A nanobody against the phosphohistidine phosphatase SixA

The surface we are looking at belongs to SixA, a bacterial phosphohistidine phosphatase. The nanobody covered a loop that runs from hydrophobic residues into a pair of lysines, together with parts of the neighbouring strands and helices. Every structure and every effect on binding described here was computed, and none was measured.

The target sequence: MIPILKERTPHMLQVAVVRHAIAEDRDPGGDATRPLTPEGRAKMRRGAIGLARILRGPTRLVSSPLLRAVQTAELIAQAYGGVTLEQSSVLAPGTCGEDLLEWVSTHTAGTVMILVGHEPILGLWVSACLDRTDPPMFIFKKGAACLLEFPAMPAFGTAVLRWAYTPRQLRELGDSETL

The starting nanobody: QVQLVESGGGLVQAGGSLRLSCAASGRTDDNFLIGWFRQAPGKEREIVGAILWDDGITYYADSVRGRVTISRDYAQNTVYLQMNSLKPEDTAVYYCAALEVGIIALSASGGDSDYWGQGTQVTVSS

Predicted complex (target, then binder):
Amino acid sequence: MIPILKERTPHMLQVAVVRHAIAEDRDPGGDATRPLTPEGRAKMRRGAIGLARILRGPTRLVSSPLLRAVQTAELIAQAYGGVTLEQSSVLAPGTCGEDLLEWVSTHTAGTVMILVGHEPILGLWVSACLDRTDPPMFIFKKGAACLLEFPAMPAFGTAVLRWAYTPRQLRELGDSETL
Amino acid sequence: QVQLVESGGGLVQAGGSLRLSCAASGRTDDNFLIGWFRQAPGKEREIVGAILWDDGITYYADSVRGRVTISRDYAQNTVYLQMNSLKPEDTAVYYCAALEVGIIALSASGGDSDYWGQGTQVTVSS
């Protein structure tokens, strides 16, 4: 009997992690409804173009339900030409990192997702995925992004960091006249 | 160019407290990260903690957790490191840095895009 080996590329889950852009300090409707500032929108529009140049083919775009995260994800969706925006409370402030990891783990091989959320949760979560928690390896500025790659079942300490960019670096990538 | 000047170092007895200051000038926006680092004689530079300037979110190394507090004063463009319950092992030169990249391990090794203060000596006697 000849074994038919179904040689597949390793299961690969790609998770781009984005902190929401610059938001107003206050809003009459409370924290959940604080919108992006005009500056925050302008900068993030440029940064989202940069993100779209370095991350191809996202299959999901998911934000925290807080307005500043939704608006950031809307700018990202525009840069990709209309990727559907979803929301999940797993990205909201006060969420535990274990629940985020479990939620990420429900996704199938080949998924490329963009997650838009908040500090300090995102930095601590990325640091835990990289097994670099004392001190935390990663701290997000508003509009910063990184790409994690999980070569097998997602678990803390199993991610590979593919890249990390500051908001300014993403804007520079978006502004580039790359041929 | 961002310029950073540390002050407030000195000699203090074990169990005492000390407040370090990091005065910043020349910054171009509020979306930046300030880190406090220290280097003891013969040791690698290590992070103590960090603050996101615009929203005041702070991070601390486990070795100092519960004993230090980082804060900022918008009007003075200054970040503070309040250290309590000081131990002889806290003796080091303390630096503040304006971190361009939010990867702490790279910043501790002296990343080219970061701006560093000159350092201030803290000596904790037993």
């Amino acid at each position: 009997m000849i074994p038919i080996l179904k040689e597949r590329t390793p299961h690969m889950l790609q998770v781009a992690v984005v902190r929401h852009a610059i938001a107003e300090d206050r809003d009459p409707g409370g924290d959940a409804t604080r919108p992006l500032t005009p500056e925050g929108r302008a900068k993030m529009r440029r940064g989202a173009i940069g993100l779209a140049r370095i991350l191809r083919g996202p299959t999901r775009l998911v934000s925290s339900p807080l307005l500043r995260a939704v608006q950031t994800a809307e700018l990202i969706a525009q840069a990709y030409g209309g990727v559907t925006l979803e929301q999940s409370s797993v990205l909201a402030p006060g969420t535990c990192g274990e629940d985020l990891l479990e939620w990420v783990s429900t996704h199938t091989a080949g998924t490329v997702m963009i997650l838009v959320g908040h500090e300090p949760i995102l930095g601590l979560w990325v640091s835990a995925c990289l097994d670099r928690t004392d001190p935390p390896m990663f701290i997000f500025k508003k509009g910063a992004a990184c790409l994690l790659e999980f070569p097998a079942m997602p678990a803390f300490g199993t991610a590979v960091l593919r890249w990390a960019y500051t908001p300014r670096q993403l804007r520079e990538l978006g502004d580039s006249e790359t041929l | 160019q961002v310029q950073l000047v540390e002050s407030g170092g000195g000699l203090v007895q074990a169990g005492g407290s000390l407040r370090l200051s990091c005065a910043a000038s020349g910054r171009t926006d509020d979306n930046f990260l300030i880190g406090w680092f220290r280097q003891a004689p013969g040791k690698e530079r290590e992070i103590v903690g960090a603050i996101l300037w615009d929203d005041g979110i702070t991070y601390y190394a486990d070795s100092v957790r519960g004993r230090v507090t980082i804060s900022r004063d918008y009007a003075q463009n200054t970040v503070y490191l309040q250290m309590n319950s000081l131990k002889p092992e806290d003796t080091a030169v303390y630096y503040c840095a304006a971190l361009e990249v939010g990867i702490i391990a790279l910043s501790a090794s002296g990343g080219d895009s970061d701006y560093w203060g000159q350092g201030t000596q803290v000596t904790v006697s037993s």

Residues are numbered sequentially along each chain, with no antibody numbering scheme. In the starting model, the nanobody's CDR3 ran alongside the target's loop, making backbone hydrogen bonds with Met137, Ile139 and Lys141. CDR2 lay over the target's Glu119 and Pro120 and reached Arg19, while CDR1 met Ile139, Lys142 and Lys43. A script chose the edits, making each on the best design so far.

We began in CDR2. Given L52M, the model expected diminished binding. The binder's Leu52 had rested against the target's Glu119 and Ile139, whereas methionine lay against Lys141. The binder's Asp29 also lost its salt bridge to the target's Lys43. A branched leucine probably fitted this spot better than a longer, more flexible chain, and Leu52 stayed.

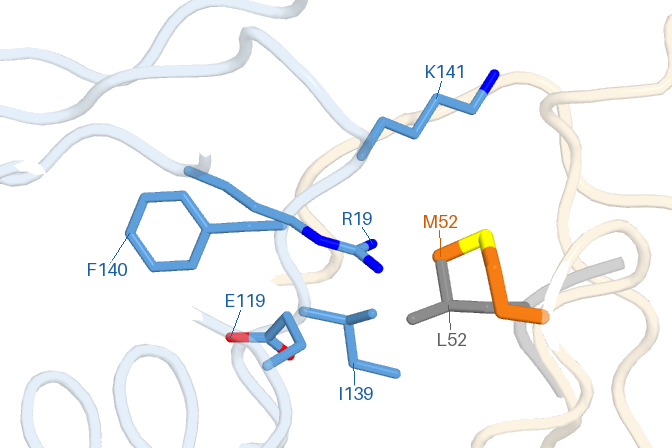
L52M near the target's Glu119, Ile139 and Lys141, with the old side chain in gray, the new one in orange and target residues in blue. In every panel, a dashed line is a polar contact in that particular model; the description keeps to bonds found in a majority of the models.

For N31D, in CDR1, the prediction came to a setback. The binder's Asn31 had lain against the target's Lys142 and hydrogen-bonded to its backbone. Aspartate made a backbone hydrogen bond with Lys141 instead, and the nanobody moved. Its Asp30 gained salt bridges to the target's Lys43 and Arg171, but those of Asp29 to Lys43 and Asp54 to Lys142 broke. Putting an acid beside lysines did not guarantee a gain.

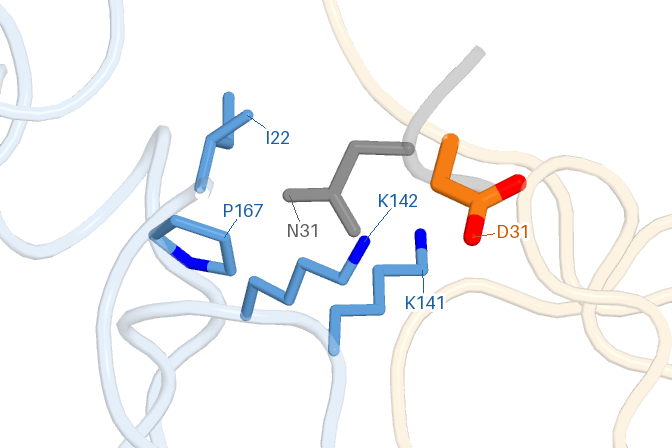
N31D beside the target's Lys141 and Lys142.

The predicted outcome of N31K for engagement of the target was a large loss. The model could not place this variant reliably, so there were no new contacts to set against the asparagine's hold on the target's Lys142. A long, positive side chain was plausibly unwelcome so near Lys141 and Lys142.

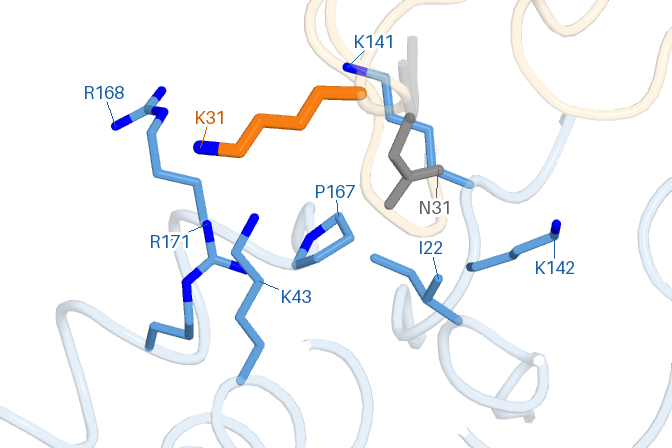
N31K laid onto the earlier design's pose, with the target's Lys141, Lys142 and Arg168 among the residues drawn.

With D55K introduced in CDR2, the modelled affinity fell. The binder's Asp55 had formed salt bridges with the target's Arg19 and Lys142. Lysine gave these up and, as the nanobody repositioned, ended near another positive residue, the target's Arg34. The likely cost was an attraction exchanged for a repulsion.

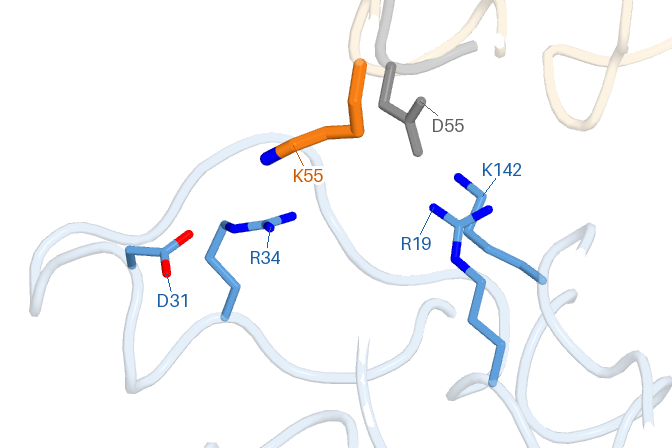
D55K among the target's Arg19, Asp31, Arg34 and Lys142.

Given L52Y, the model expected greatly diminished binding, and it found no dependable arrangement for the complex. Tyrosine's rigid ring may have been too big for the space leucine occupied against the target's Glu119 and Ile139. Together with the methionine variant, this suggested a site particular about shape.

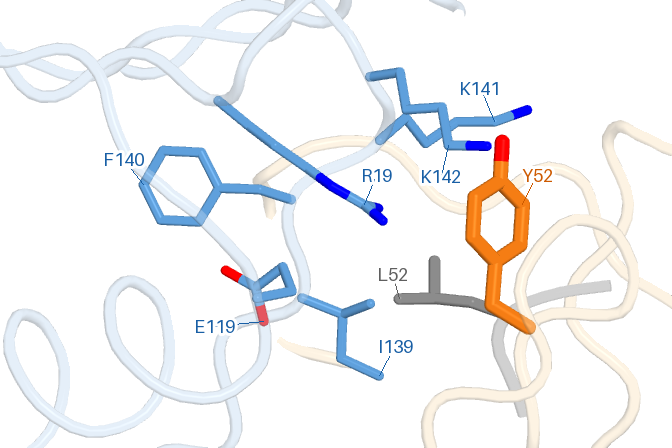
L52Y with the target's Glu119, Ile139 and Lys141 among the surrounding residues.

The computed verdict on L33D, in CDR1, was a severe setback. The binder's Leu33 had leaned on the target's Ile139, while aspartate only grazed Lys141. The nanobody settled differently, and its Asn31 lost its grip on the target's Lys142. A short, charged side chain was presumably a poor cover for the hydrophobic isoleucine.

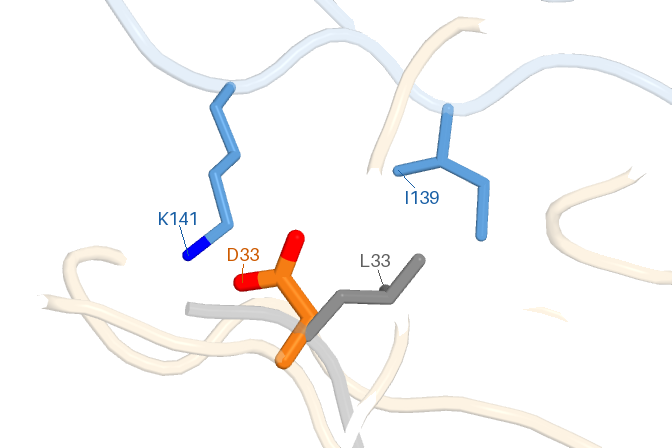
L33D beside the target's Ile139 and Lys141.

The predicted outcome of L33W was a heavy loss, with no trustworthy placement of the nanobody. Tryptophan is hydrophobic, like the leucine that had touched the target's Ile139, but much larger. The two variants at this position pointed to a need for both nonpolar character and moderate size, and Leu33 remained.

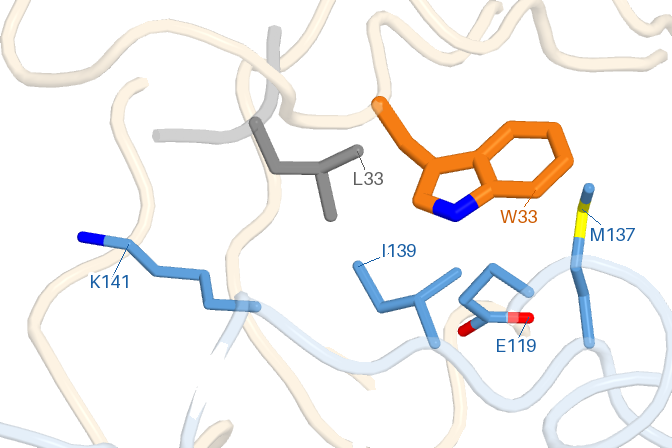
L33W near the target's Glu119, Met137, Ile139 and Lys141.

With N31G introduced, the modelled affinity held about steady. Glycine gave up the asparagine's contacts with the target's Lys142 and merely brushed Lys141. The nanobody adjusted, with its Asp30 taking over from Asp29 in the salt bridge to the target's Lys43. The asparagine's contacts thus seemed dispensable, perhaps because neighbours could compensate. With no gain, the edit was not carried forward.

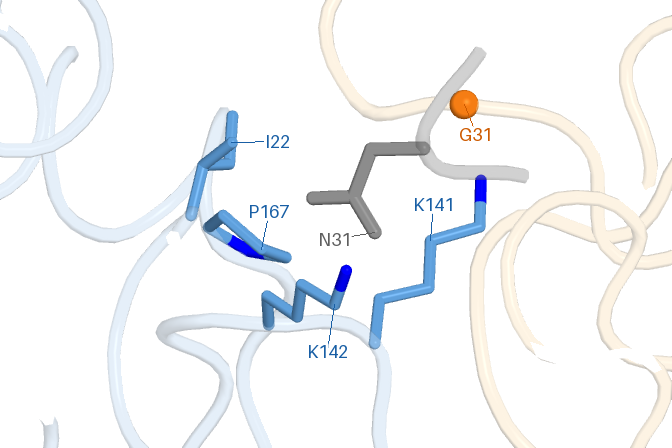
N31G beside the target's Lys141 and Lys142.

Given N31W, the model expected much weaker binding. Where asparagine had met the target's Lys142, tryptophan found no lasting partner. The binder's Phe32 came against the target's Lys141, but Leu99 and Glu100 in CDR3 lost their backbone hydrogen bonds to that lysine. Taken together, the variants suggested that position 31 tolerated small, neutral residues better than charge or bulk.

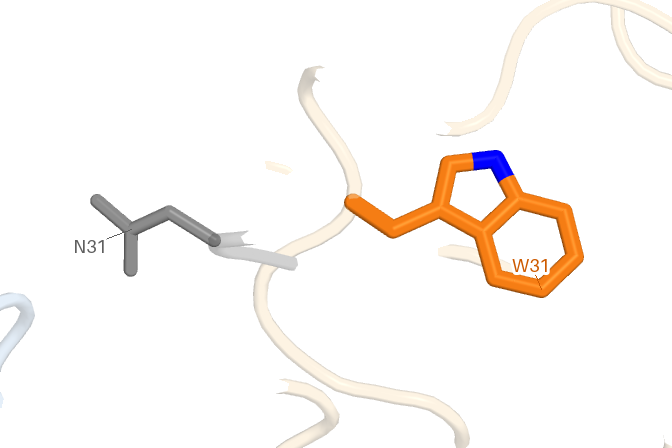
N31W, with the old binder laid onto the new pose and no target residue close enough to be drawn.

For Y59T, in CDR2, the prediction amounted to a major setback. The binder's Tyr59 had hydrogen-bonded to the target's Glu119 while lying against Pro120 and Ile139. Threonine touched Met137 and Ile139 but lost Glu119 and Pro120, and in the altered pose the binder's Leu52 also left Glu119. Both side chains carry a hydroxyl, but threonine probably lacked the ring's reach and breadth.

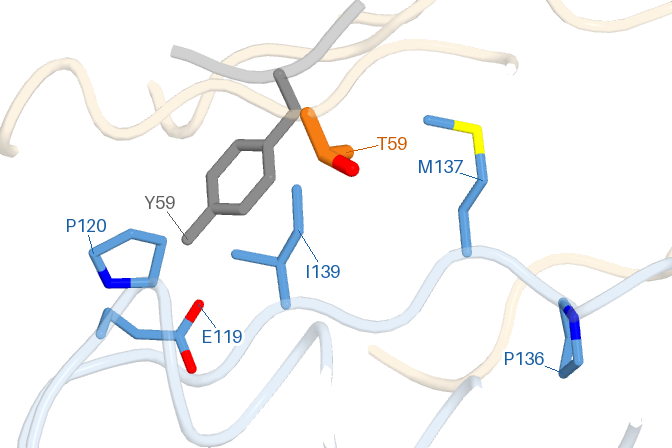
Y59T near the target's Glu119, Pro120, Met137 and Ile139.

The predicted outcome of D55W was a steep loss, and the model could not settle on a complex. Tryptophan had no charge with which to replace the aspartate's salt bridges to the target's Arg19 and Lys142, and its bulk may have added to the cost. Both replacements were consistent with a preference for an acid here, so the starting nanobody was still the best design so far.

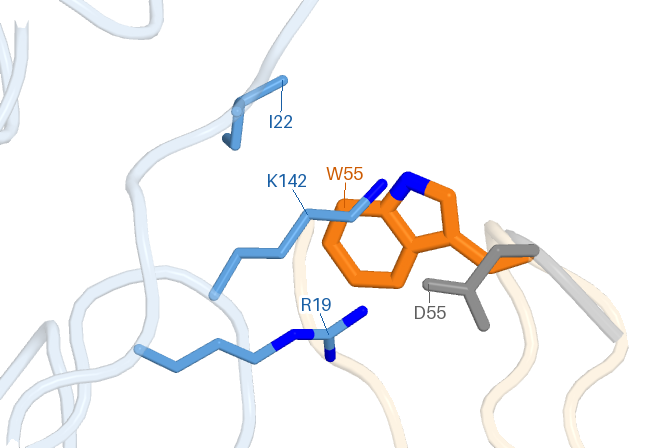
D55W laid onto the earlier design's pose, near the target's Arg19, Ile22 and Lys142.

With G102M introduced in CDR3, the modelled affinity rose. The binder's Gly102 had offered only a backbone-to-backbone hydrogen bond with the target's Ile139. Methionine kept that bond and extended among the target's Phe138, Phe140, Ala144, Ala145, Ala164 and Tyr165. Its flexible, nonpolar chain appeared to fill a hydrophobic pocket that glycine had left empty. That evidently outweighed losses elsewhere, including the backbone hydrogen bond from the binder's Glu100 to the target's Lys141. This variant became the best design so far.

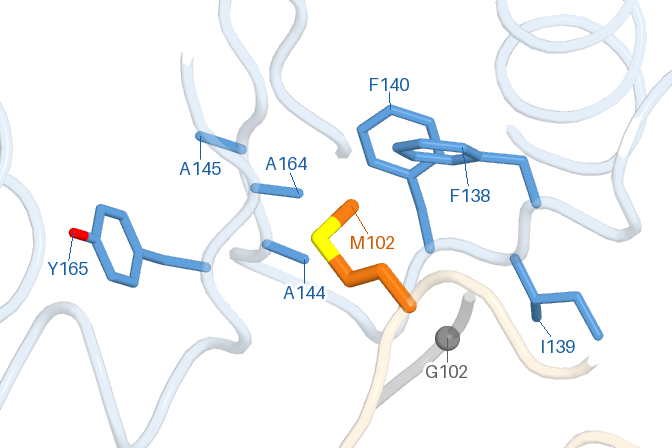
G102M among the target's Phe138, Ile139, Phe140, Ala144, Ala145, Ala164 and Tyr165.

Given D29S, in CDR1, the model expected improved binding. In the design carrying Met102, the binder's Asp29 had a salt bridge to the target's Lys43 but also sat near the negative Glu39. Serine made no persistent contact with the target at all. An exposed salt bridge is often worth little, so relief from the repulsion may have mattered more. The edit was carried forward alongside G102M.

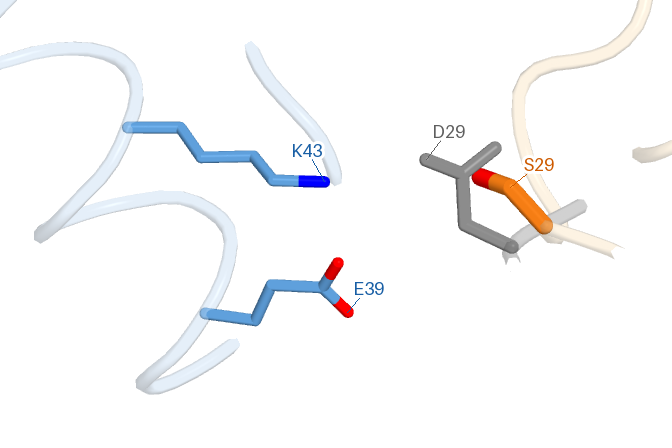
D29S near the target's Glu39 and Lys43.

The computed verdict on F32W, also in CDR1, was a large setback. The binder's Phe32 had only skimmed the target's Lys141, and tryptophan held no stable contact. The visible losses were in CDR3, where Glu100 gave up its hydrogen bond to the target's Thr166 and its packing against Thr166 and Arg168. The larger ring may have disturbed the nanobody's own loops.

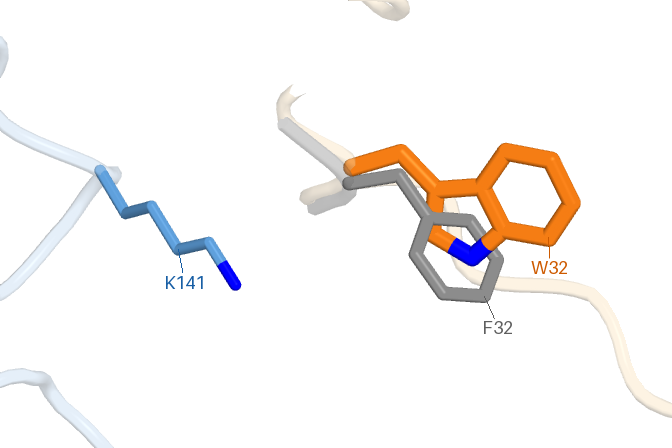
F32W beside the target's Lys141.

The predicted outcome of I57K, in CDR2, was a severe loss, and the model offered no reliable binding geometry. The binder's Ile57 had sat against the target's Glu119 and Pro120. One might picture lysine pairing with that glutamate, but the result suggested that compact, nonpolar packing mattered more. The target's nearby Arg19 may also have disfavored a positive charge.

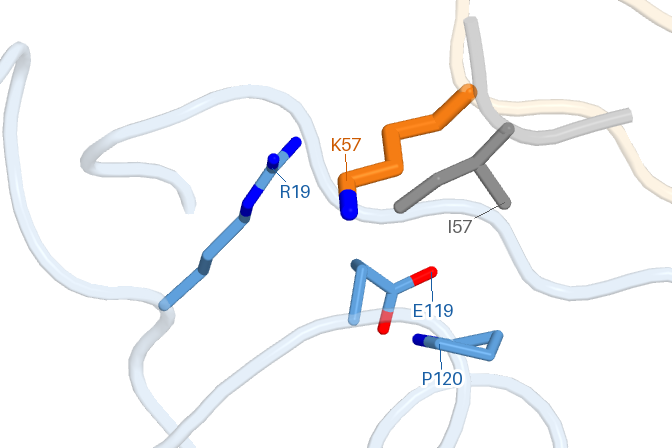
I57K near the target's Arg19, Glu119 and Pro120.

With F32I introduced, the modelled affinity was essentially unchanged. Isoleucine, like phenylalanine, made only glancing contact with the target's Lys141. This position apparently needed no aromatic ring, accepting a smaller hydrophobic residue more readily than a larger one. Phe32 was retained.

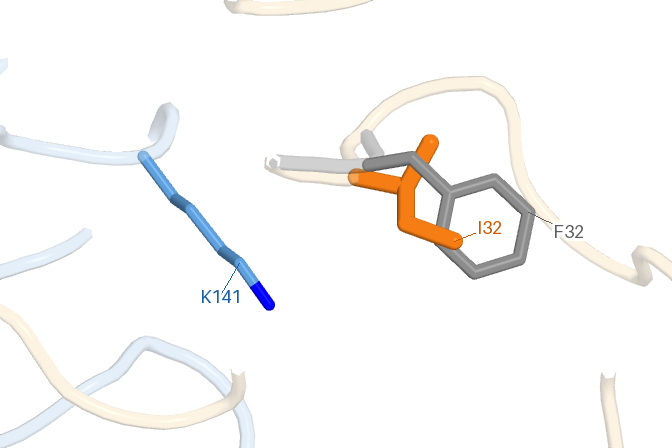
F32I beside the target's Lys141.

The best design overall therefore carried G102M and D29S. It was predicted to bind better than the starting nanobody, and its interface was modelled with confidence.

The final sequence: QVQLVESGGGLVQAGGSLRLSCAASGRTSDNFLIGWFRQAPGKEREIVGAILWDDGITYYADSVRGRVTISRDYAQNTVYLQMNSLKPEDTAVYYCAALEVMIIALSASGGDSDYWGQGTQVTVSS

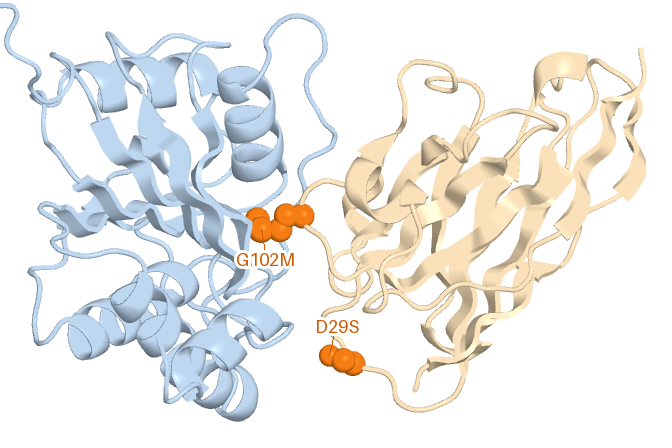
The whole final complex, with the target in pale blue, the binder in pale orange and the side chains that differ from the start as orange spheres.

So what does this target want from a binder? The predictions favor a CDR3 whose backbone pairs with the target's Met137, Ile139 and Lys141, and a flexible hydrophobic side chain such as methionine at binder position 102, reaching toward the target's Phe138, Phe140 and Tyr165. Around the target's Ile139, Glu119 and Pro120, they favor medium-sized, branched nonpolar residues, namely the binder's Leu33, Leu52 and Ile57, with Tyr59 supplying both a ring and a hydrogen bond. They also favor an acid at binder position 55, facing the target's Arg19. The binder's Asp54 and Glu100 paired with the target's lysines in the final model, though neither was edited.

At the edge of the interface, the predictions favor small, neutral residues at binder positions 29 and 31, and a hydrophobic residue no larger than phenylalanine at 32. They argue against bulky rings at 31, 33, 52 and 55, against lysine at 31, 55 and 57, and against shortening Tyr59. They also caution against an acid at 31 or 33, or at 29, where the salt bridge to the target's Lys43 came with Glu39 close by.